Target, a DUF3224 domain-containing protein from the Terrabacteria group: MQAVEGGRMQNAKGVFEFNRWEESSFSENEGAPKLTQARVSNDFHGDIKGSSDLVYVMTYLTEETGTFVGYEQVTGTLADRDGSFVLRHDGTFGDGSVRSALNVVTGSGTGALAGLSGEGEYIATHGQKQSPYSLRWRIDGKGATDS

Starting design, a 94-residue minibinder: MRVTGRAIDPNLGGIGMLFFRPATVTAWEEDGYVYVEVVDEDDPDRYSRISIPDSVARFEPGADPNRIVVTRHSNDEERTLVFERRDDEWVVVR

Predicted structure:
Amino acid sequence: MQAVEGGRMQNAKGVFEFNRWEESSFSENEGAPKLTQARVSNDFHGDIKGSSDLVYVMTYLTEETGTFVGYEQVTGTLADRDGSFVLRHDGTFGDGSVRSALNVVTGSGTGALAGLSGEGEYIATHGQKQSPYSLRWRIDGKGATDS
Amino acid sequence: MRVTGRAIDPNLGGIGMLFFRPATVTAWEEDGYVYVEVVDEDDPDRYSRISIPDSVARFEPGADPNRIVVTRHSNDEERTLVFERRDDEWVVVR
Repeated sequence: MQAVEGGRMQNAKGVFEFNRWEESSFSENEGAPKLTQARVSNDFHGDIKGSSDLVYVMTYLTEETGTFVGYEQVTGTLADRDGSFVLRHDGTFGDGSVRSALNVVTGSGTGALAGLSGEGEYIATHGQKQSPYSLRWRIDGKGATDS
Repeated sequence: MRVTGRAIDPNLGGIGMLFFRPATVTAWEEDGYVYVEVVDEDDPDRYSRISIPDSVARFEPGADPNRIVVTRHSNDEERTLVFERRDDEWVVVR
């Protein structure tokens, strides 16, 4: 056999959309940037297939610009590997779009995704229901040896 | 108080609302908060809801009984959501 799948970077891409977005301020005073949290559910299509639960924490620098971080637990498949994994989000919004870096939290993969690492991004555009994503990923250190 | 109307491009702030066109918008007050919820017209299970403390938002009837205004003051900006009654239905006009 020619290729060794462990340790090789692979590419995943597709689209996602949220079904639920529930946002509230936890600090909102006149004259200061508001701070919010949003509980979000996404559905994923493409090389990632499944659903997720996500919390964003956001700073609104204006009503239409700001920054956020988040954690998202994705459950389903990545390239036909069943399991779950956590994505850390770090991004900005402004000029009619949302842009985020995505990083797989090391150690978060389960099932056939044990040992998953990866990094990627998404861009969500005003008025678009679905948002494209990409993720470069690999399975690190084939499961623990029987030692 | 509670009002529901159709909007073509709802915009009272909140990132989740930017991804709807067109939508059904509901606003109401409850226990010191103003709530605004936007539901996708093509998928009733898809929504975005914000809760806003009434220290920075008001749910106000206008001088015209066919008009309801929701106002939010945030980030040194004022935004309004205006519902007008037309033919026994509420429509978001702004």

The binder's fourth strand paired with the target strand running from Asn19 to Glu23. A binder loop rested against target Phe18, Trp21, Met58 and Phe93, while polar binder residues met target Glu28, Glu63 and Glu64. Nothing here was measured; every structure and outcome was computed. All mutations were in the binder, and each mutant was built on and compared with the reference, the best design so far.

With tyrosine in place of Arg72, proline in place of Asn75 and arginine in place of Glu77, predicted binding was essentially unchanged. A new salt bridge from Arg77 to target Glu64 may have offset Arg72's lost bridge to target Glu28. The starting design remained the reference.

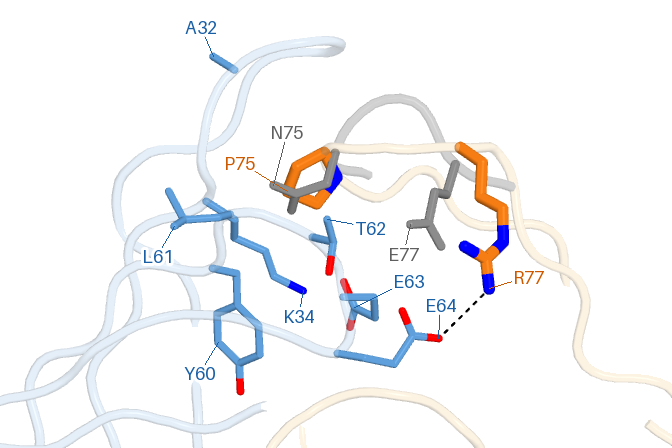
Proline in place of Asn75 and arginine in place of Glu77 (old gray, new orange), near target Tyr60 and Glu64 (blue). Throughout, dashed lines are the polar contacts of just the one model drawn; the text counts only contacts that most of the models share.

Prolines in place of Ile15 and Gly16 made predicted binding stronger, and this mutant became the reference. Pro15 retained contact with target Trp21, Met58 and Phe93. Whereas glycine had contributed little, Pro16 lay against target Gly96, Ser97, Val98 and His126. The rings may have stiffened the loop in a favorable shape.

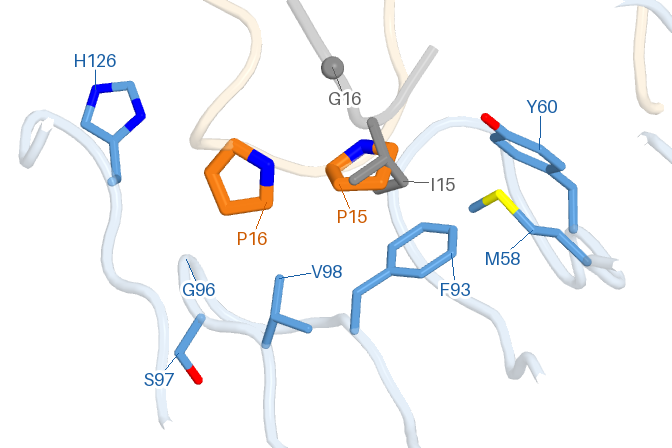
Prolines in place of Ile15 and Gly16, with target Met58, Phe93 and Val98.

Glutamate in place of Phe20, alanine in place of Arg49 and threonine in place of Ser51 gave weaker predicted binding. The strands stayed paired, but Phe20's packing against target Phe18 and Arg49's salt bridge to target Glu22 disappeared.

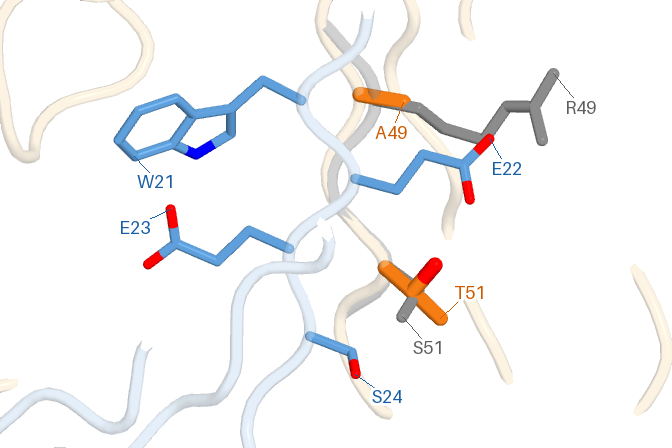
Alanine in place of Arg49 and threonine in place of Ser51, with target Glu22 and Ser24.

With lysine in place of Pro15, tryptophan in place of Met17 and glutamine in place of Ser74, predicted binding was weaker. Both loop positions lost their hydrophobic contacts around target Trp21, perhaps because lysine was charged and tryptophan too bulky.

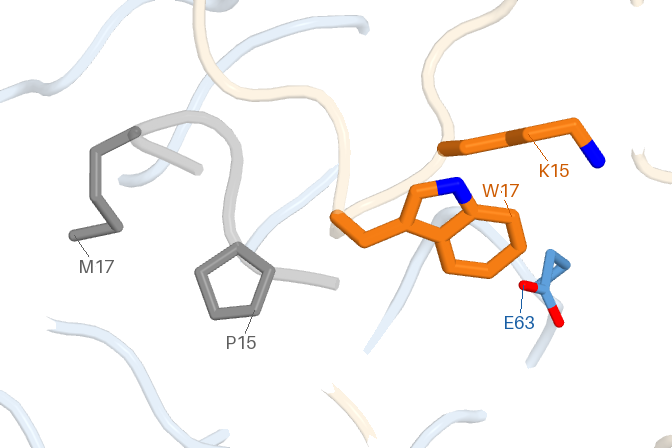
Lysine in place of Pro15 and tryptophan in place of Met17, with target Glu63 and the old binder overlaid.

Serine in place of Ile8, alanine in place of Ser48 and isoleucine in place of Val93 produced stronger predicted binding, and all three entered the reference. Only position 48 steadily touched the target, at Trp21, whose ring may have preferred a methyl group to a hydroxyl. Binder Met17 also exchanged target Phe18 for Tyr122. No mutation was tested alone.

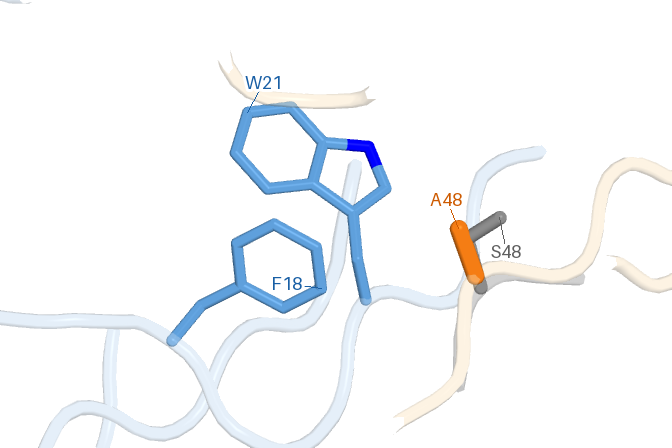
Alanine in place of Ser48, with target Phe18 and Trp21.

Methionine in place of Phe19, tyrosine in place of Arg49 and methionine in place of Glu77 made predicted binding much weaker. Tyr49 touched target Glu22 but could not replace the salt bridge. Binder Met17 also lost target Val98 and Tyr122, and binder Leu18 lost target Phe18.

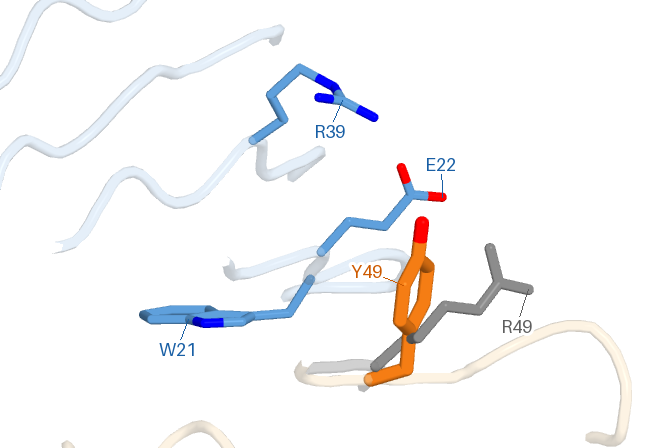
Tyrosine in place of Arg49, with target Trp21, Glu22 and Arg39.

For serine in place of Arg46, methionine in place of Ala48 and asparagine in place of Glu77, predicted binding came out weaker. The short serine gave up arginine's hydrogen bond to the target Phe18 backbone and most of its packing. Met48 still met target Trp21.

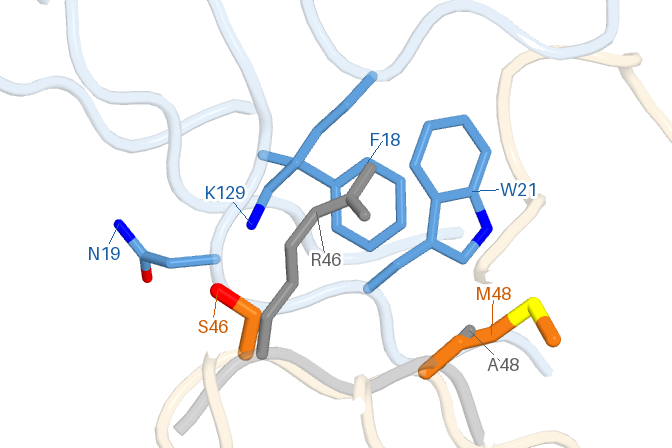
Serine in place of Arg46 and methionine in place of Ala48, with target Phe18 and Trp21.

Glutamine in place of Asp9, phenylalanine in place of Leu18 and valine in place of Arg72 led to weaker predicted binding. Binder position 18 kept its partners, so losing Arg72's salt bridge, by then to target Glu63, was a plausible cause.

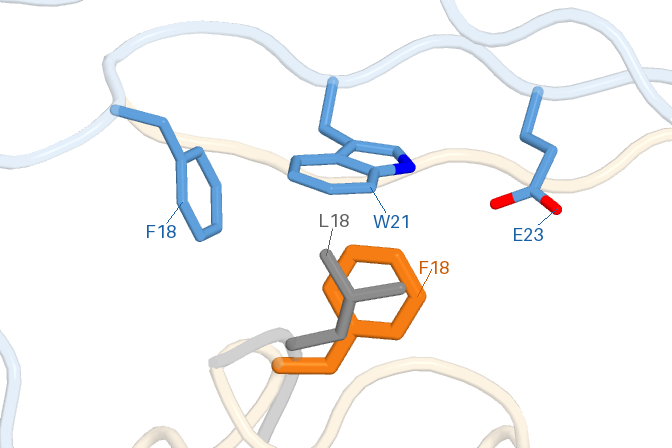
Phenylalanine in place of Leu18, with target Phe18 and Trp21.

With glycine in place of Pro16, leucine in place of Phe19 and isoleucine in place of Ala48, predicted binding was weaker. Proline's contacts vanished, and binder Met17 left target Val98, Tyr122 and Ala124, consistent with a looser loop.

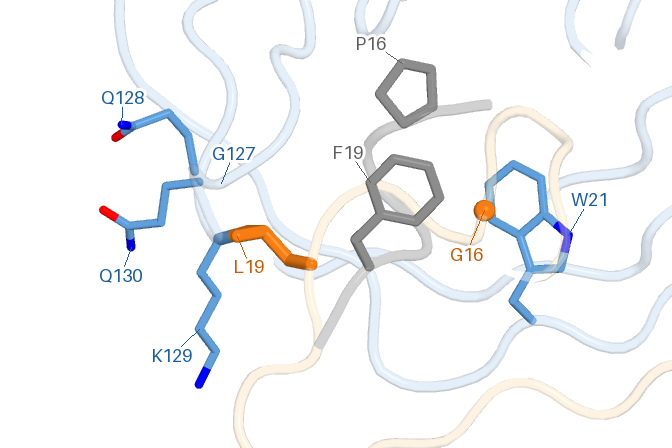
Glycine in place of Pro16 and leucine in place of Phe19, with target Trp21 and Gly127 and the old binder overlaid.

Phenylalanine in place of Met17 and leucine in place of Arg46 yielded weaker predicted binding. The rigid ring kept none of methionine's contacts with target Trp21, Val98, Tyr122 and Ala124, and leucine's side chain could not hydrogen-bond to the target backbone.

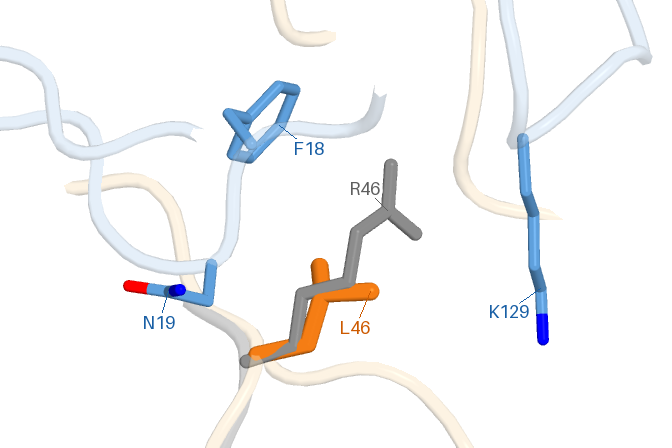
Leucine in place of Arg46, with target Phe18, Asn19 and Lys129.

Isoleucine in place of Pro15, serine in place of Ala48 and leucine in place of Asn75 left predicted binding much weaker. Ile15, well packed in the starting design, now made no lasting contact, suggesting that its fit depended on its neighbors. Binder Pro16 lost target Gly96 through Val98, and Leu75 lacked asparagine's hydrogen bond to target Tyr60.

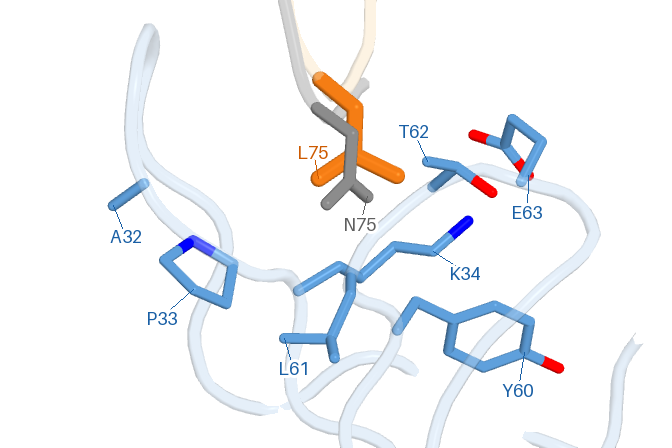
Leucine in place of Asn75, with target Pro33, Tyr60 and Thr62.

The mutant with threonine in place of Arg21 and tyrosines in place of Arg46 and Ala48 had weaker predicted binding. Tyr46 rested against target Phe18 without arginine's hydrogen bond, and Tyr48 may have crowded target Trp21.

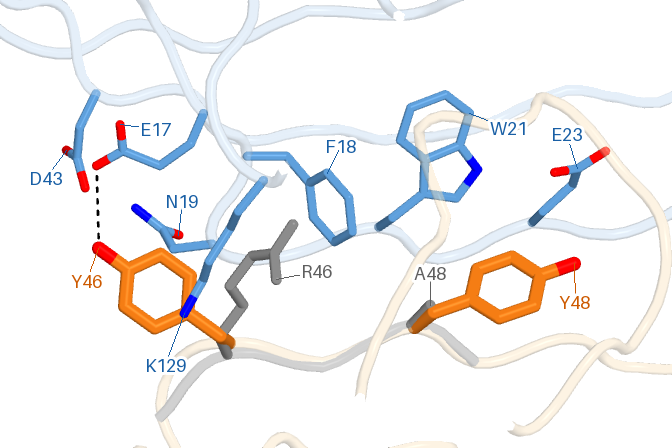
Tyrosines in place of Arg46 and Ala48, with target Phe18, Trp21 and Lys129.

With glutamine in place of Pro16, isoleucine in place of Ala48 and aspartate in place of Asn75, predicted binding became weaker. The binder shifted on the target. Gln16 traded proline's partners for target Trp21 and Glu23, while position 75 lost target Tyr60 and Thr62.

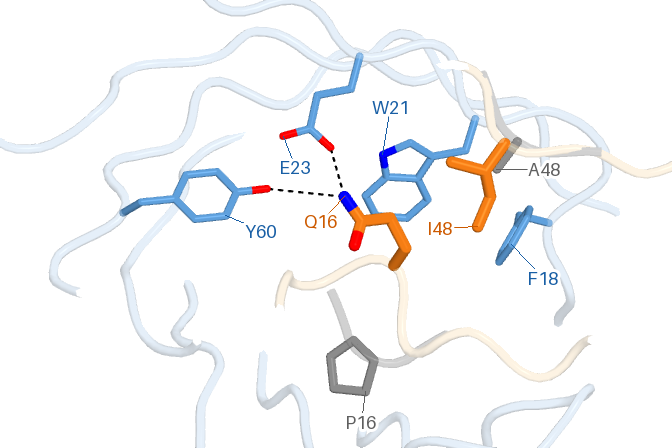
Glutamine in place of Pro16 and isoleucine in place of Ala48, with target Trp21 and Glu23 and the old binder overlaid.

Methionine in place of Arg46 and histidine in place of Glu77 gave weaker predicted binding. Methionine kept arginine's packing partners but not its hydrogen bond, suggesting that the bond mattered, although binder Pro16 also left target Gly96 through Val98.

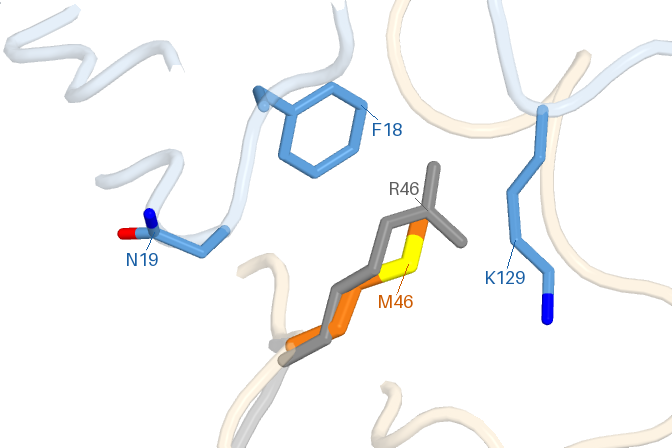
Methionine in place of Arg46, with target Phe18, Asn19 and Lys129.

Glycine in place of Pro16, leucine in place of Phe19 and arginine in place of Tyr47 made predicted binding weaker. The loop again shed contacts. Arg47 preserved strand pairing but lost tyrosine's packing against target Arg20 and Glu22 and its hydrogen bond to the latter.

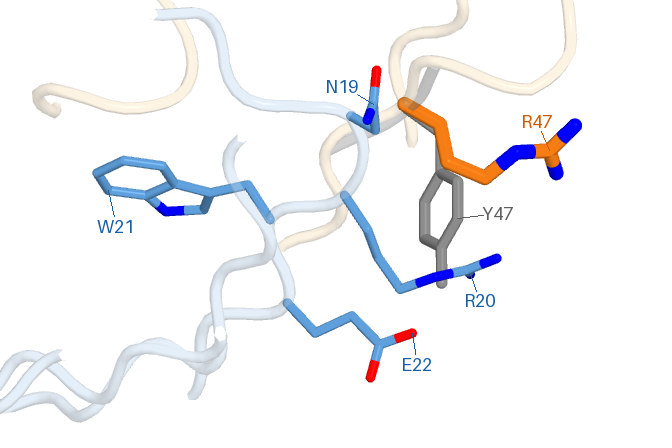
Arginine in place of Tyr47, with target Arg20 and Glu22.

For asparagine in place of Phe19, histidine in place of Arg21 and glutamine in place of Pro53, predicted binding was weaker. The contacts offered no clear explanation: binder position 19 still met target His126, and the other two had contributed little.

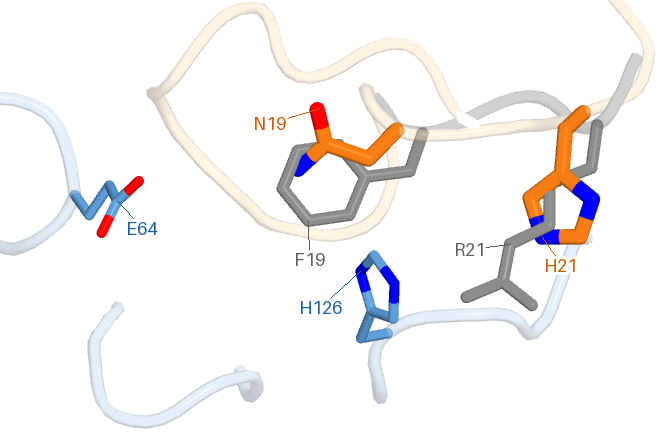
Asparagine in place of Phe19 and histidine in place of Arg21, with target Glu64 and His126.

Alanine in place of Phe20 and leucine in place of Asp40 resulted in weaker predicted binding. Like glutamate earlier, alanine lost the contact with target Phe18, suggesting a role for the binder's aromatic ring.

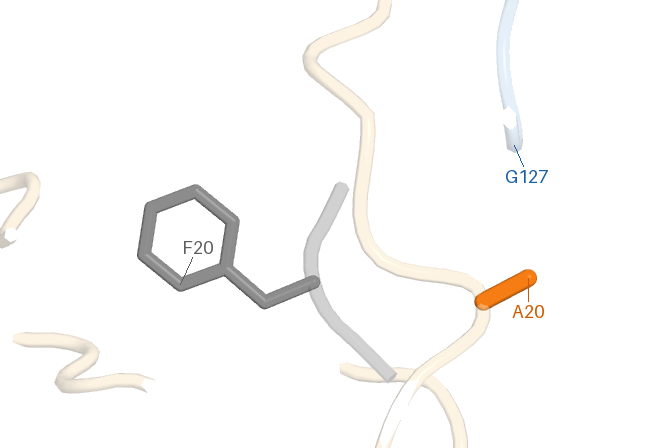
Alanine in place of Phe20, with target Gly127 and the old binder overlaid.

The best design overall carried Ser8, Pro15, Pro16, Ala48 and Ile93, with stronger predicted binding than the start and a confidently modelled interface: MRVTGRASDPNLGGPPMLFFRPATVTAWEEDGYVYVEVVDEDDPDRYARISIPDSVARFEPGADPNRIVVTRHSNDEERTLVFERRDDEWVVIR

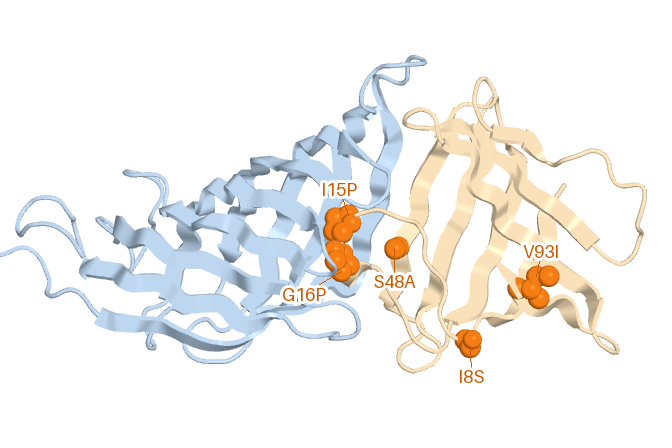
The final complex, with the target pale blue, the binder pale orange and the mutated side chains as orange spheres.

The predictions favored a paired strand beside a firm hydrophobic loop, although grouped mutations left individual contributions uncertain. In the binder loop, that meant prolines at 15 and 16, a flexible methionine at 17 reaching target Trp21 and Val98, and phenylalanines at 19 and 20. On the binder strand, they favored Arg46 bonding to the target backbone, a small nonpolar Ala48 against target Trp21, and Tyr47 and Arg49 engaging target Glu22. Binder Arg72 and Asn75 added polar links to target Glu63 and Tyr60. The predictions argued against loosening the loop, adding bulk at 17 or 48, or trading these salt bridges and hydrogen bonds for packing alone.